# Interface mutations in a nanobody designed against a glutaredoxin

The target was a glutaredoxin from Aeromonadaceae: MSLPAVSDLNRLSLYMRPSCPYCVRVADFCGQAEIALENRNIAEGIHLEALMTGGGKRQVPCLQIIDDQGQSHWLYESLDIIGYLKQQFAI

The starting binder was a nanobody (VHH): QLQLVESGGGLVQAGGSLRLSCTASGSAYDMGWFRQGPGKEREFVASIEVKSGKAYYVDSVKGRFTISRDNAKNTLYLQMNSLKSEDTAVYYCAADQSGSDRFFAHWGKGTRVTVSS

Co-folded model of the target and the binder:
């Protein structure tokens, strides 16, 4: 897996819509695991633009991961996002 | 072509209960319920992962609604308890056959639920 390891939640941001079923899936997991991600609602144009520029497709949820070099990595798919979070936070 | 047929809608008094059903002609990775209230956008209510049975709910229905599935009958259910007037809507069964987070592409025609005070 080429995704960076992180231990600090301030390096993670979740691009989402509140009404998206797969975003609810991630939010439900995070609530149970007590993980408080920064949410970026793509109804706001600046967040949609960042998602399109960085991730390359209009699909949510997408987790932005900032590595030690300040570079962003964009992880799509709710089940993959949950898997990544479990691995990083030993859940 | 996946076909989804809802039933079980009706008129019910606030505080009452209703069970919706959705019969599917095939399988999907995710199935769920959406609703559209008067003058509102269609909104997500609940979903279930078909393989695992794991269910997810919007906060406004947690503890009141239960999504479930009968694999043998290929039927999705929504048990709605403690109904409120704001639950009044057309309820749609939907399915995602893509195996990814793209969107629910298959929809039933809906069943109307009216909650009177």
């Amino acid at each position: 897996m080429s995704l960076p390891a992180v231990s600090d939640l301030n390096r993670l941001s979740l691009y989402m819509r509140p009404s998206c079923p797969y975003c609810v899936r991630v939010a439900d997991f995070c609530g149970q695991a007590e993980i408080a991600l920064e949410n970026r609602n793509i109804a706001e144009g600046i967040h949609l633009e960042a998602l399109m520029t960085g991730g390359g497709k209009r699909q949510v949820p997408c987790l932005q991961i900032i590595d030690d070099q300040g570079q962003s990595h964009w992880l799509y798919e709710s089940l993959d996002i949950i898997g990544y979070l479990k691995q990083q936070f030993a859940i | 072509q996946l076909q989804l047929v809802e039933s079980g809608g009706g008129l019910v008094q606030a505080g009452g209960s209703l069970r919706l059903s959705c019969t599917a002609s095939g399988s999907a990775y995710d199935m769920g319920w959406f609703r559209q209230g008067p003058g509102k956008e269609r909104e997500f209510v609940a979903s279930i992962e078909v393989k695992s049975g794991k269910a997810y709910y919007v906060d406004s229905v947690k503890g009141r609604f239960t999504i479930s599935r009968d694999n043998a009958k290929n039927t999705l259910y929504l048990q709605m308890n403690s109904l409120k007037s704001e639950d009044t809507a057309v309820y749609y069964c939907a399915a995602d056959q893509s195996g990814s987070d793209r969107f629910f592409a298959h929809w039933g025609k809906g069943t109307r639920v009216t909650v009177s005070s």

Residues are numbered sequentially along each chain, not by an antibody scheme. The site comprised target P21, Y22, V24, R25, D28 and S78 in helices, together with loop residues such as Q59 and E77. All structures and outcomes came from computational prediction, and none was confirmed by experiment. Each variant was made from the best design so far and compared with it.

## D30A and D101I

Binder D30, in CDR1, packed against and hydrogen-bonded to target Y22 and formed a salt bridge with R25. Binder D101, in CDR3, lay against target Y22 and hydrogen-bonded to S78 and, through backbone, to E77. With D30A and D101I together, binding was expected to be far weaker. No reliable pose emerged. Both mutations removed polar groups, and their effects could not be separated.

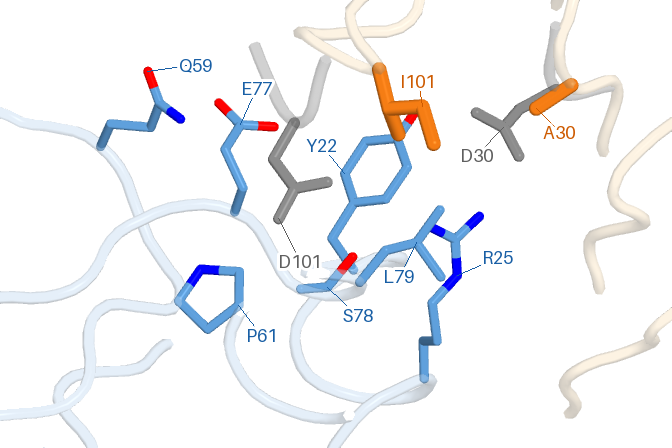
D30A and D101I overlaid on the earlier pose near target Y22, R25, E77 and S78, with old side chains gray, new ones orange and target residues blue. In every panel, a dashed line is a polar contact in that particular model; the description keeps to bonds found in a majority of the models.

## D96M

Binder D96, early in CDR3, hydrogen-bonded to target Y22. Variant D96M was predicted to be strongly affinity-lowering. The nanobody could not be placed with confidence, perhaps because methionine is a poor partner for a tyrosine hydroxyl.

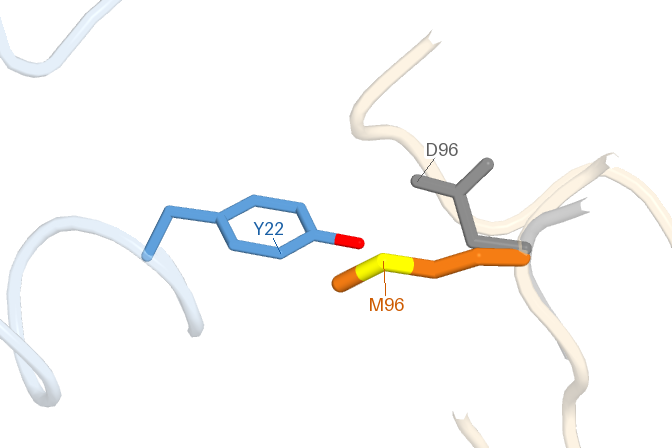
D96M overlaid on the earlier pose beside target Y22.

## D30Y

Tyrosine replaced the binder aspartate that engaged both target Y22 and R25. The modelled interaction was greatly weakened. The binding geometry was uncertain, but a bulky neutral ring would forfeit the salt bridge and might crowd Y22.

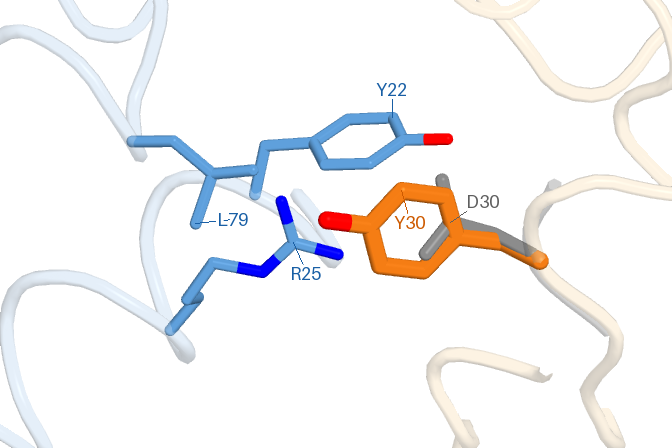
D30Y overlaid on the earlier pose near target Y22, R25 and L79.

## D30E and F104P

D30E lengthened the acid facing target Y22 and R25, while F104P replaced a CDR3 ring resting on target P21 and Y22. Expected binding fell far below that of the best design so far. No dependable complex was obtained. Glutamate may have overreached, or proline may have cost packing and distorted the loop.

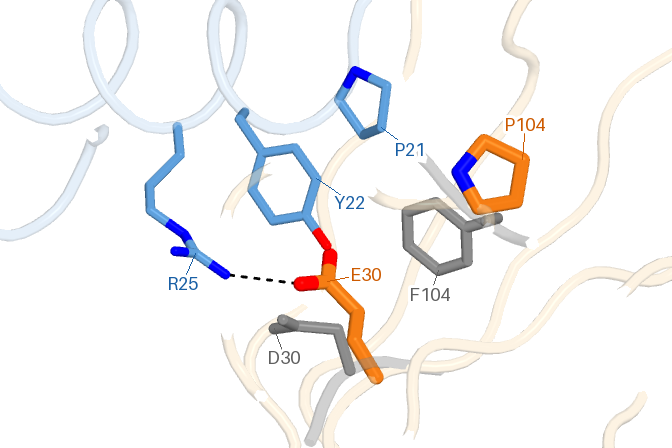
D30E and F104P with target P21, Y22 and R25.

## D30Y and R102Q

D30Y was paired with a mutation of binder R102, a CDR3 residue that only grazed target Y22 and Q59. The prediction classed this variant as sharply affinity-lowering. Its placement was unresolved. D30Y alone had fared similarly, so little could be learned about R102Q except that it offered no rescue.

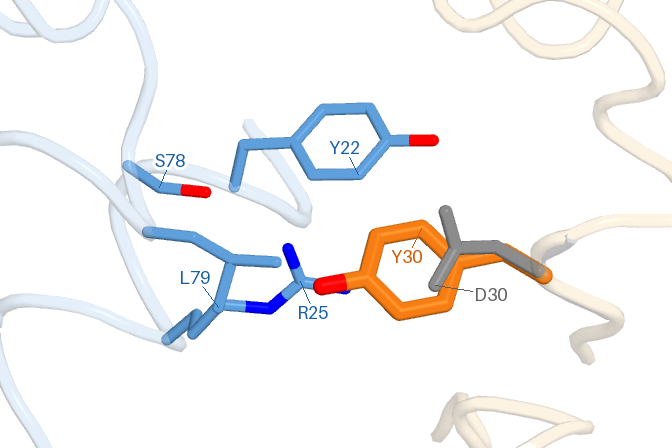
D30Y overlaid on the earlier pose near target Y22, R25, S78 and L79.

## D96S and D101N

Two binder aspartates became neutral polar residues: D96, which bonded to target Y22, and D101, which bonded to target S78 close to the like-charged E77. The computed interaction was much weakened. No trustworthy contacts could be assigned. Serine may have been too short to reach Y22, or S78 may have needed a charged acceptor.

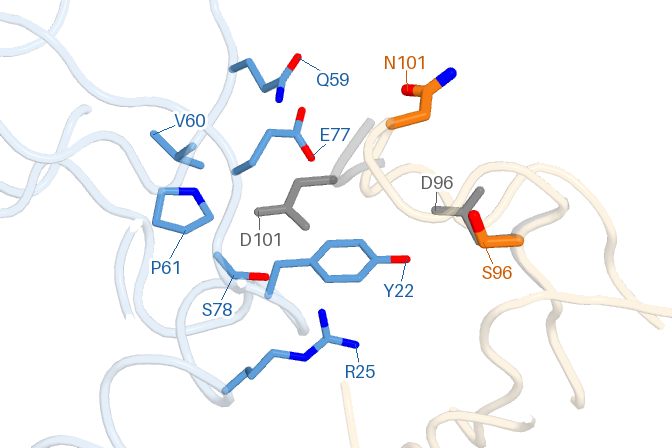
D96S and D101N overlaid on the earlier pose near target Y22, Q59, E77 and S78.

## Y56V

Binder Y56, on the strand leaving CDR2, lay against target R25 and D28. For Y56V, binding was expected to be far weaker. The pose was uncertain, and the short, branched valine plausibly could not reach the helix.

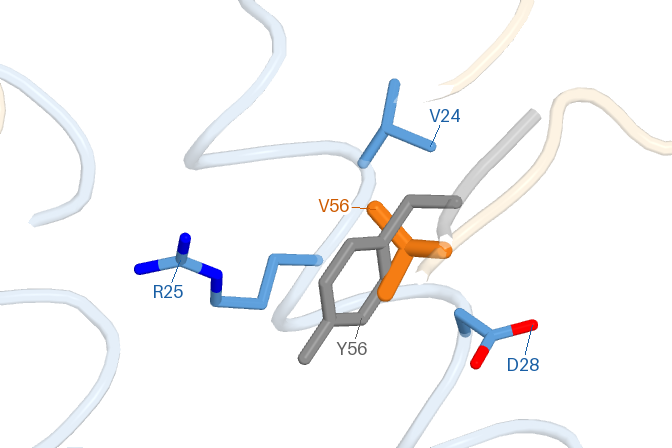
Y56V with target V24, R25 and D28.

## Y56E

The same tyrosine, beside target R25 and D28, was changed to glutamate. Y56E was predicted to lower affinity greatly. No convincing arrangement was found; repulsion from target D28 may have outweighed any attraction to R25.

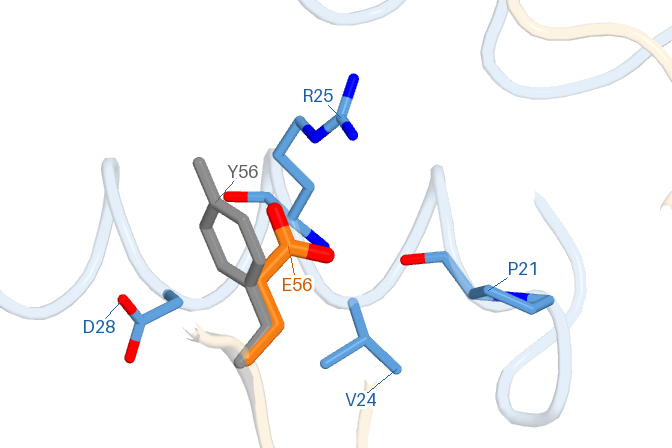
Y56E overlaid on the earlier pose near target P21, V24, R25 and D28.

## R102E

R102E reversed the charge of the binder residue that brushed target Y22 and Q59. The modelled interaction was strengthened, and this variant replaced the start as the best design so far. E102 touched the same residues just as lightly, so direct contacts did not explain the gain. A longer-range electrostatic effect was one possibility.

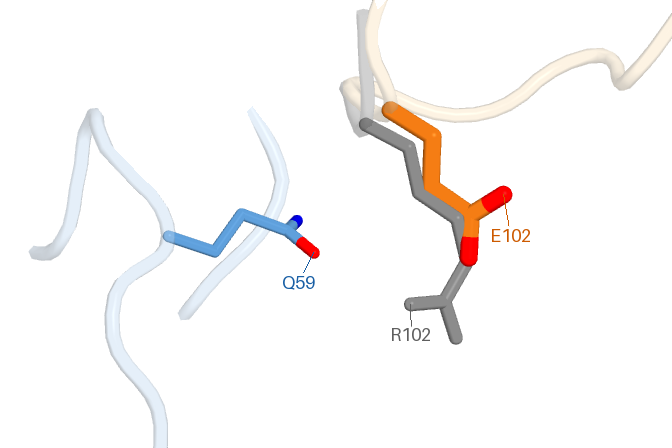
R102E beside target Q59.

## Y56Q and D96N

Amides replaced binder Y56, which had rested on target R25 and D28, and binder D96, a partner of target Y22. Binding was expected to be stronger than with R102E alone, and both mutations were carried forward.

Q56 packed against target V24 and R25, and N96 kept the hydrogen bond to Y22. Binder K62 also regained a salt bridge with target D28 seen in the starting design. Glutamine may have offered reach without charge, while asparagine preserved the size and bonding of aspartate, but neither could be credited separately.

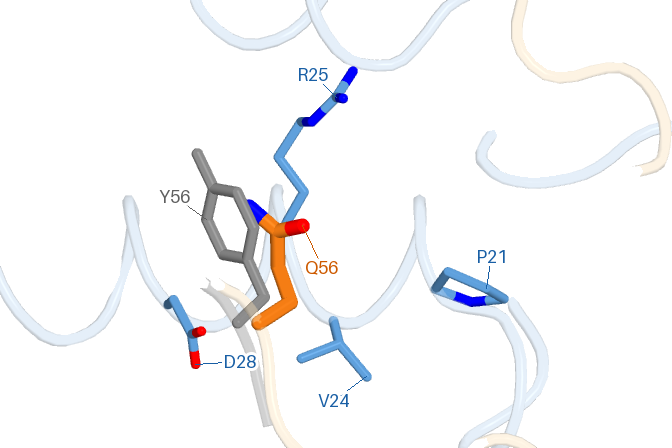
Y56Q with target P21, V24, R25 and D28.

## N96L

Binder N96, hydrogen-bonded to target Y22, was exchanged for the similarly sized leucine. N96L was computed to be strongly affinity-lowering. The complex could not be modelled reliably. As with methionine, losing the polar partner of Y22 was the likely cause.

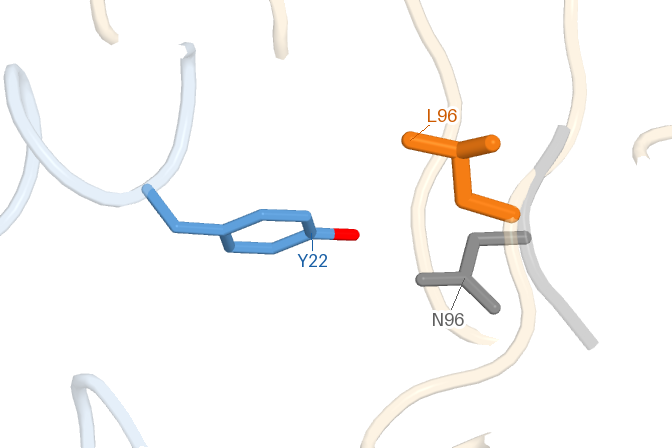
N96L overlaid on the earlier pose beside target Y22.

## Q56D

Aspartate replaced binder Q56, which lay against target V24 and R25. The predicted interaction was weakened, and glutamine was retained. D56 contacted target R25 and D28 but no longer V24, bringing two negative charges together. Repulsion from D28 would also fit the earlier glutamate result.

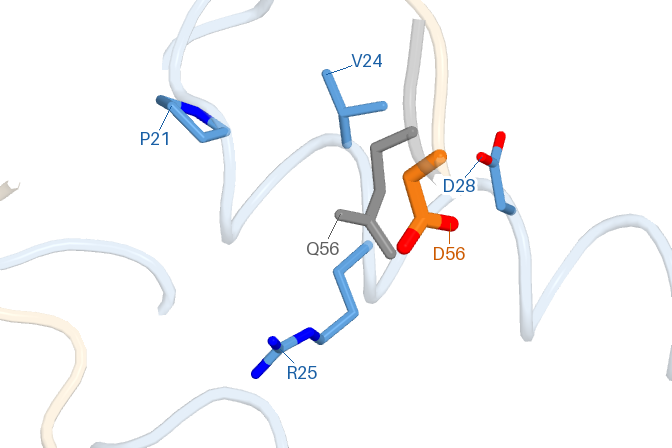
Q56D with target P21, V24, R25 and D28.

## F103E

Binder F103, in CDR3, had no consistent contact with the target. For F103E, expected binding was stronger than that of the best design so far, and the mutation was kept. E103 formed a salt bridge with R17 in a target loop, probably helping by extending the interface to an additional positive charge.

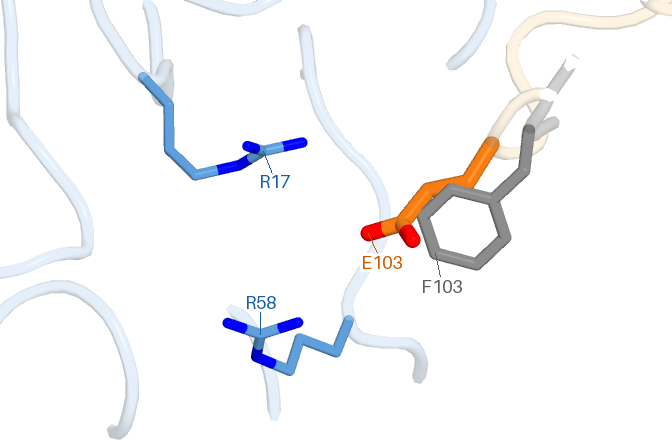
F103E with target R17 and R58.

## D101L

Binder D101 now sat among target Y22, Q59, P61, E77 and S78, keeping its hydrogen bonds to the last two. In the D101L variant, the modelled interaction was greatly weakened. No reliable pose remained. Losing the side-chain bonds to S78 probably cost more than removing the charge near E77 could repay.

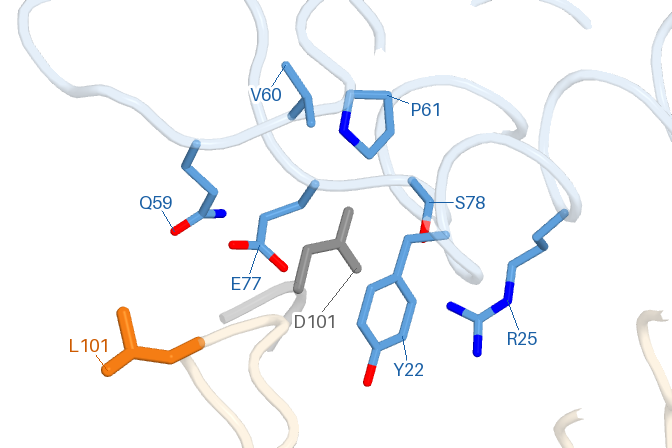
D101L overlaid on the earlier pose near target Y22, Q59, P61, E77 and S78.

## E49W

Binder E49, in CDR2, packed against target R25 and formed a salt bridge with it. E49W was predicted to be severely affinity-lowering. Tryptophan rested on target L79 instead, a hydrophobic contact that apparently could not replace the ion pair.

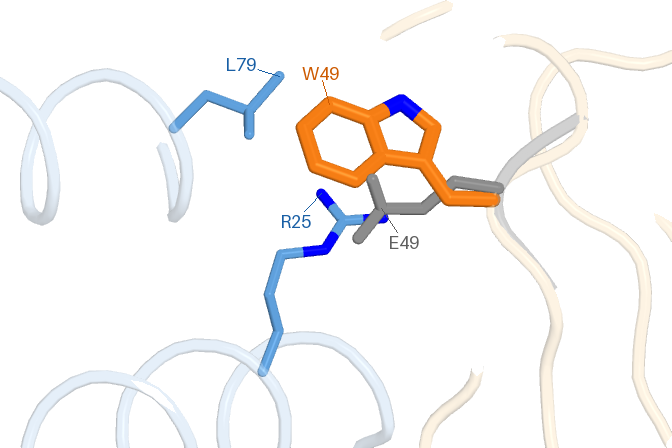
E49W with target R25 and L79.

## E49R and D101N

E49R reversed a binder charge paired with target R25, and D101N neutralized the acid bonded to target S78. Binding was expected to be far weaker. The nanobody's position was undetermined. Arginine plausibly repelled R25, although D101N could also have contributed.

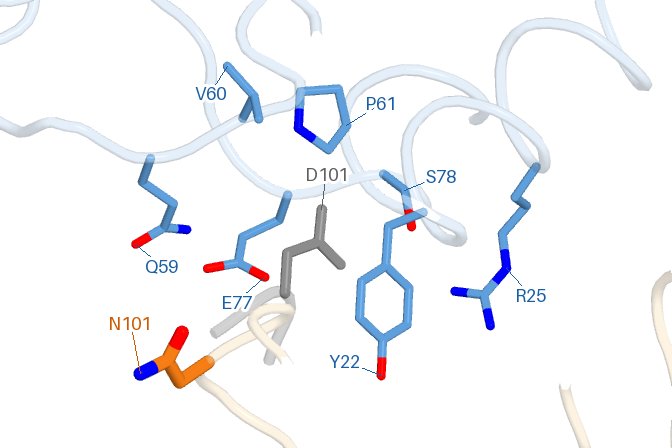
D101N with target Y22, Q59, P61, E77 and S78.

## The final design and the preferences of the site

The best design overall carried Y56Q, D96N, R102E and F103E, and was predicted to bind far better than the start, with a confidently modelled interface.

Its sequence was: QLQLVESGGGLVQAGGSLRLSCTASGSAYDMGWFRQGPGKEREFVASIEVKSGKAQYVDSVKGRFTISRDNAKNTLYLQMNSLKSEDTAVYYCAANQSGSDEEFAHWGKGTRVTVSS

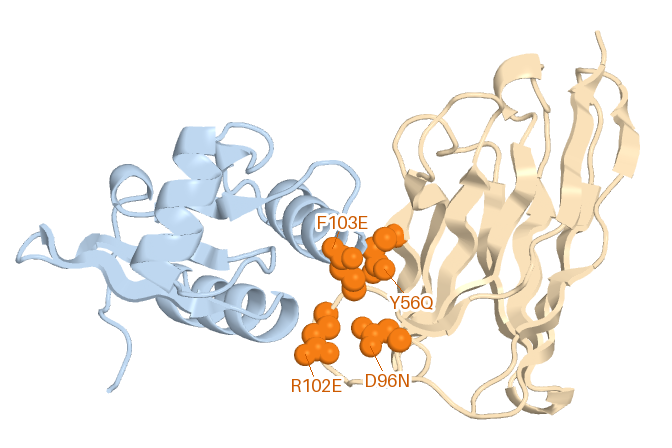
The whole final complex, with the target pale blue, the binder pale orange and side chains differing from the start as orange spheres.

The predictions favored a binder that surrounded target Y22 and R25. Binder D30 engaged both, E49 supplied another acid for R25, and N96 hydrogen-bonded to Y22, while D101 bonded to target S78. Aromatic binder residues F44 and F104 covered target P21, though neither was mutated alone. Around this core, the preferred design had a neutral glutamine at binder position 56, K62 paired with target D28, and glutamates at 102 and 103, the latter reaching target R17.

The predictions disfavored hydrophobic side chains at binder positions 96 and 101, aromatic rings in place of the acids at 30 and 49, and valine or an acid at 56. Added negative charge therefore suited the site only locally: it was favored near target R17 and disfavored beside D28.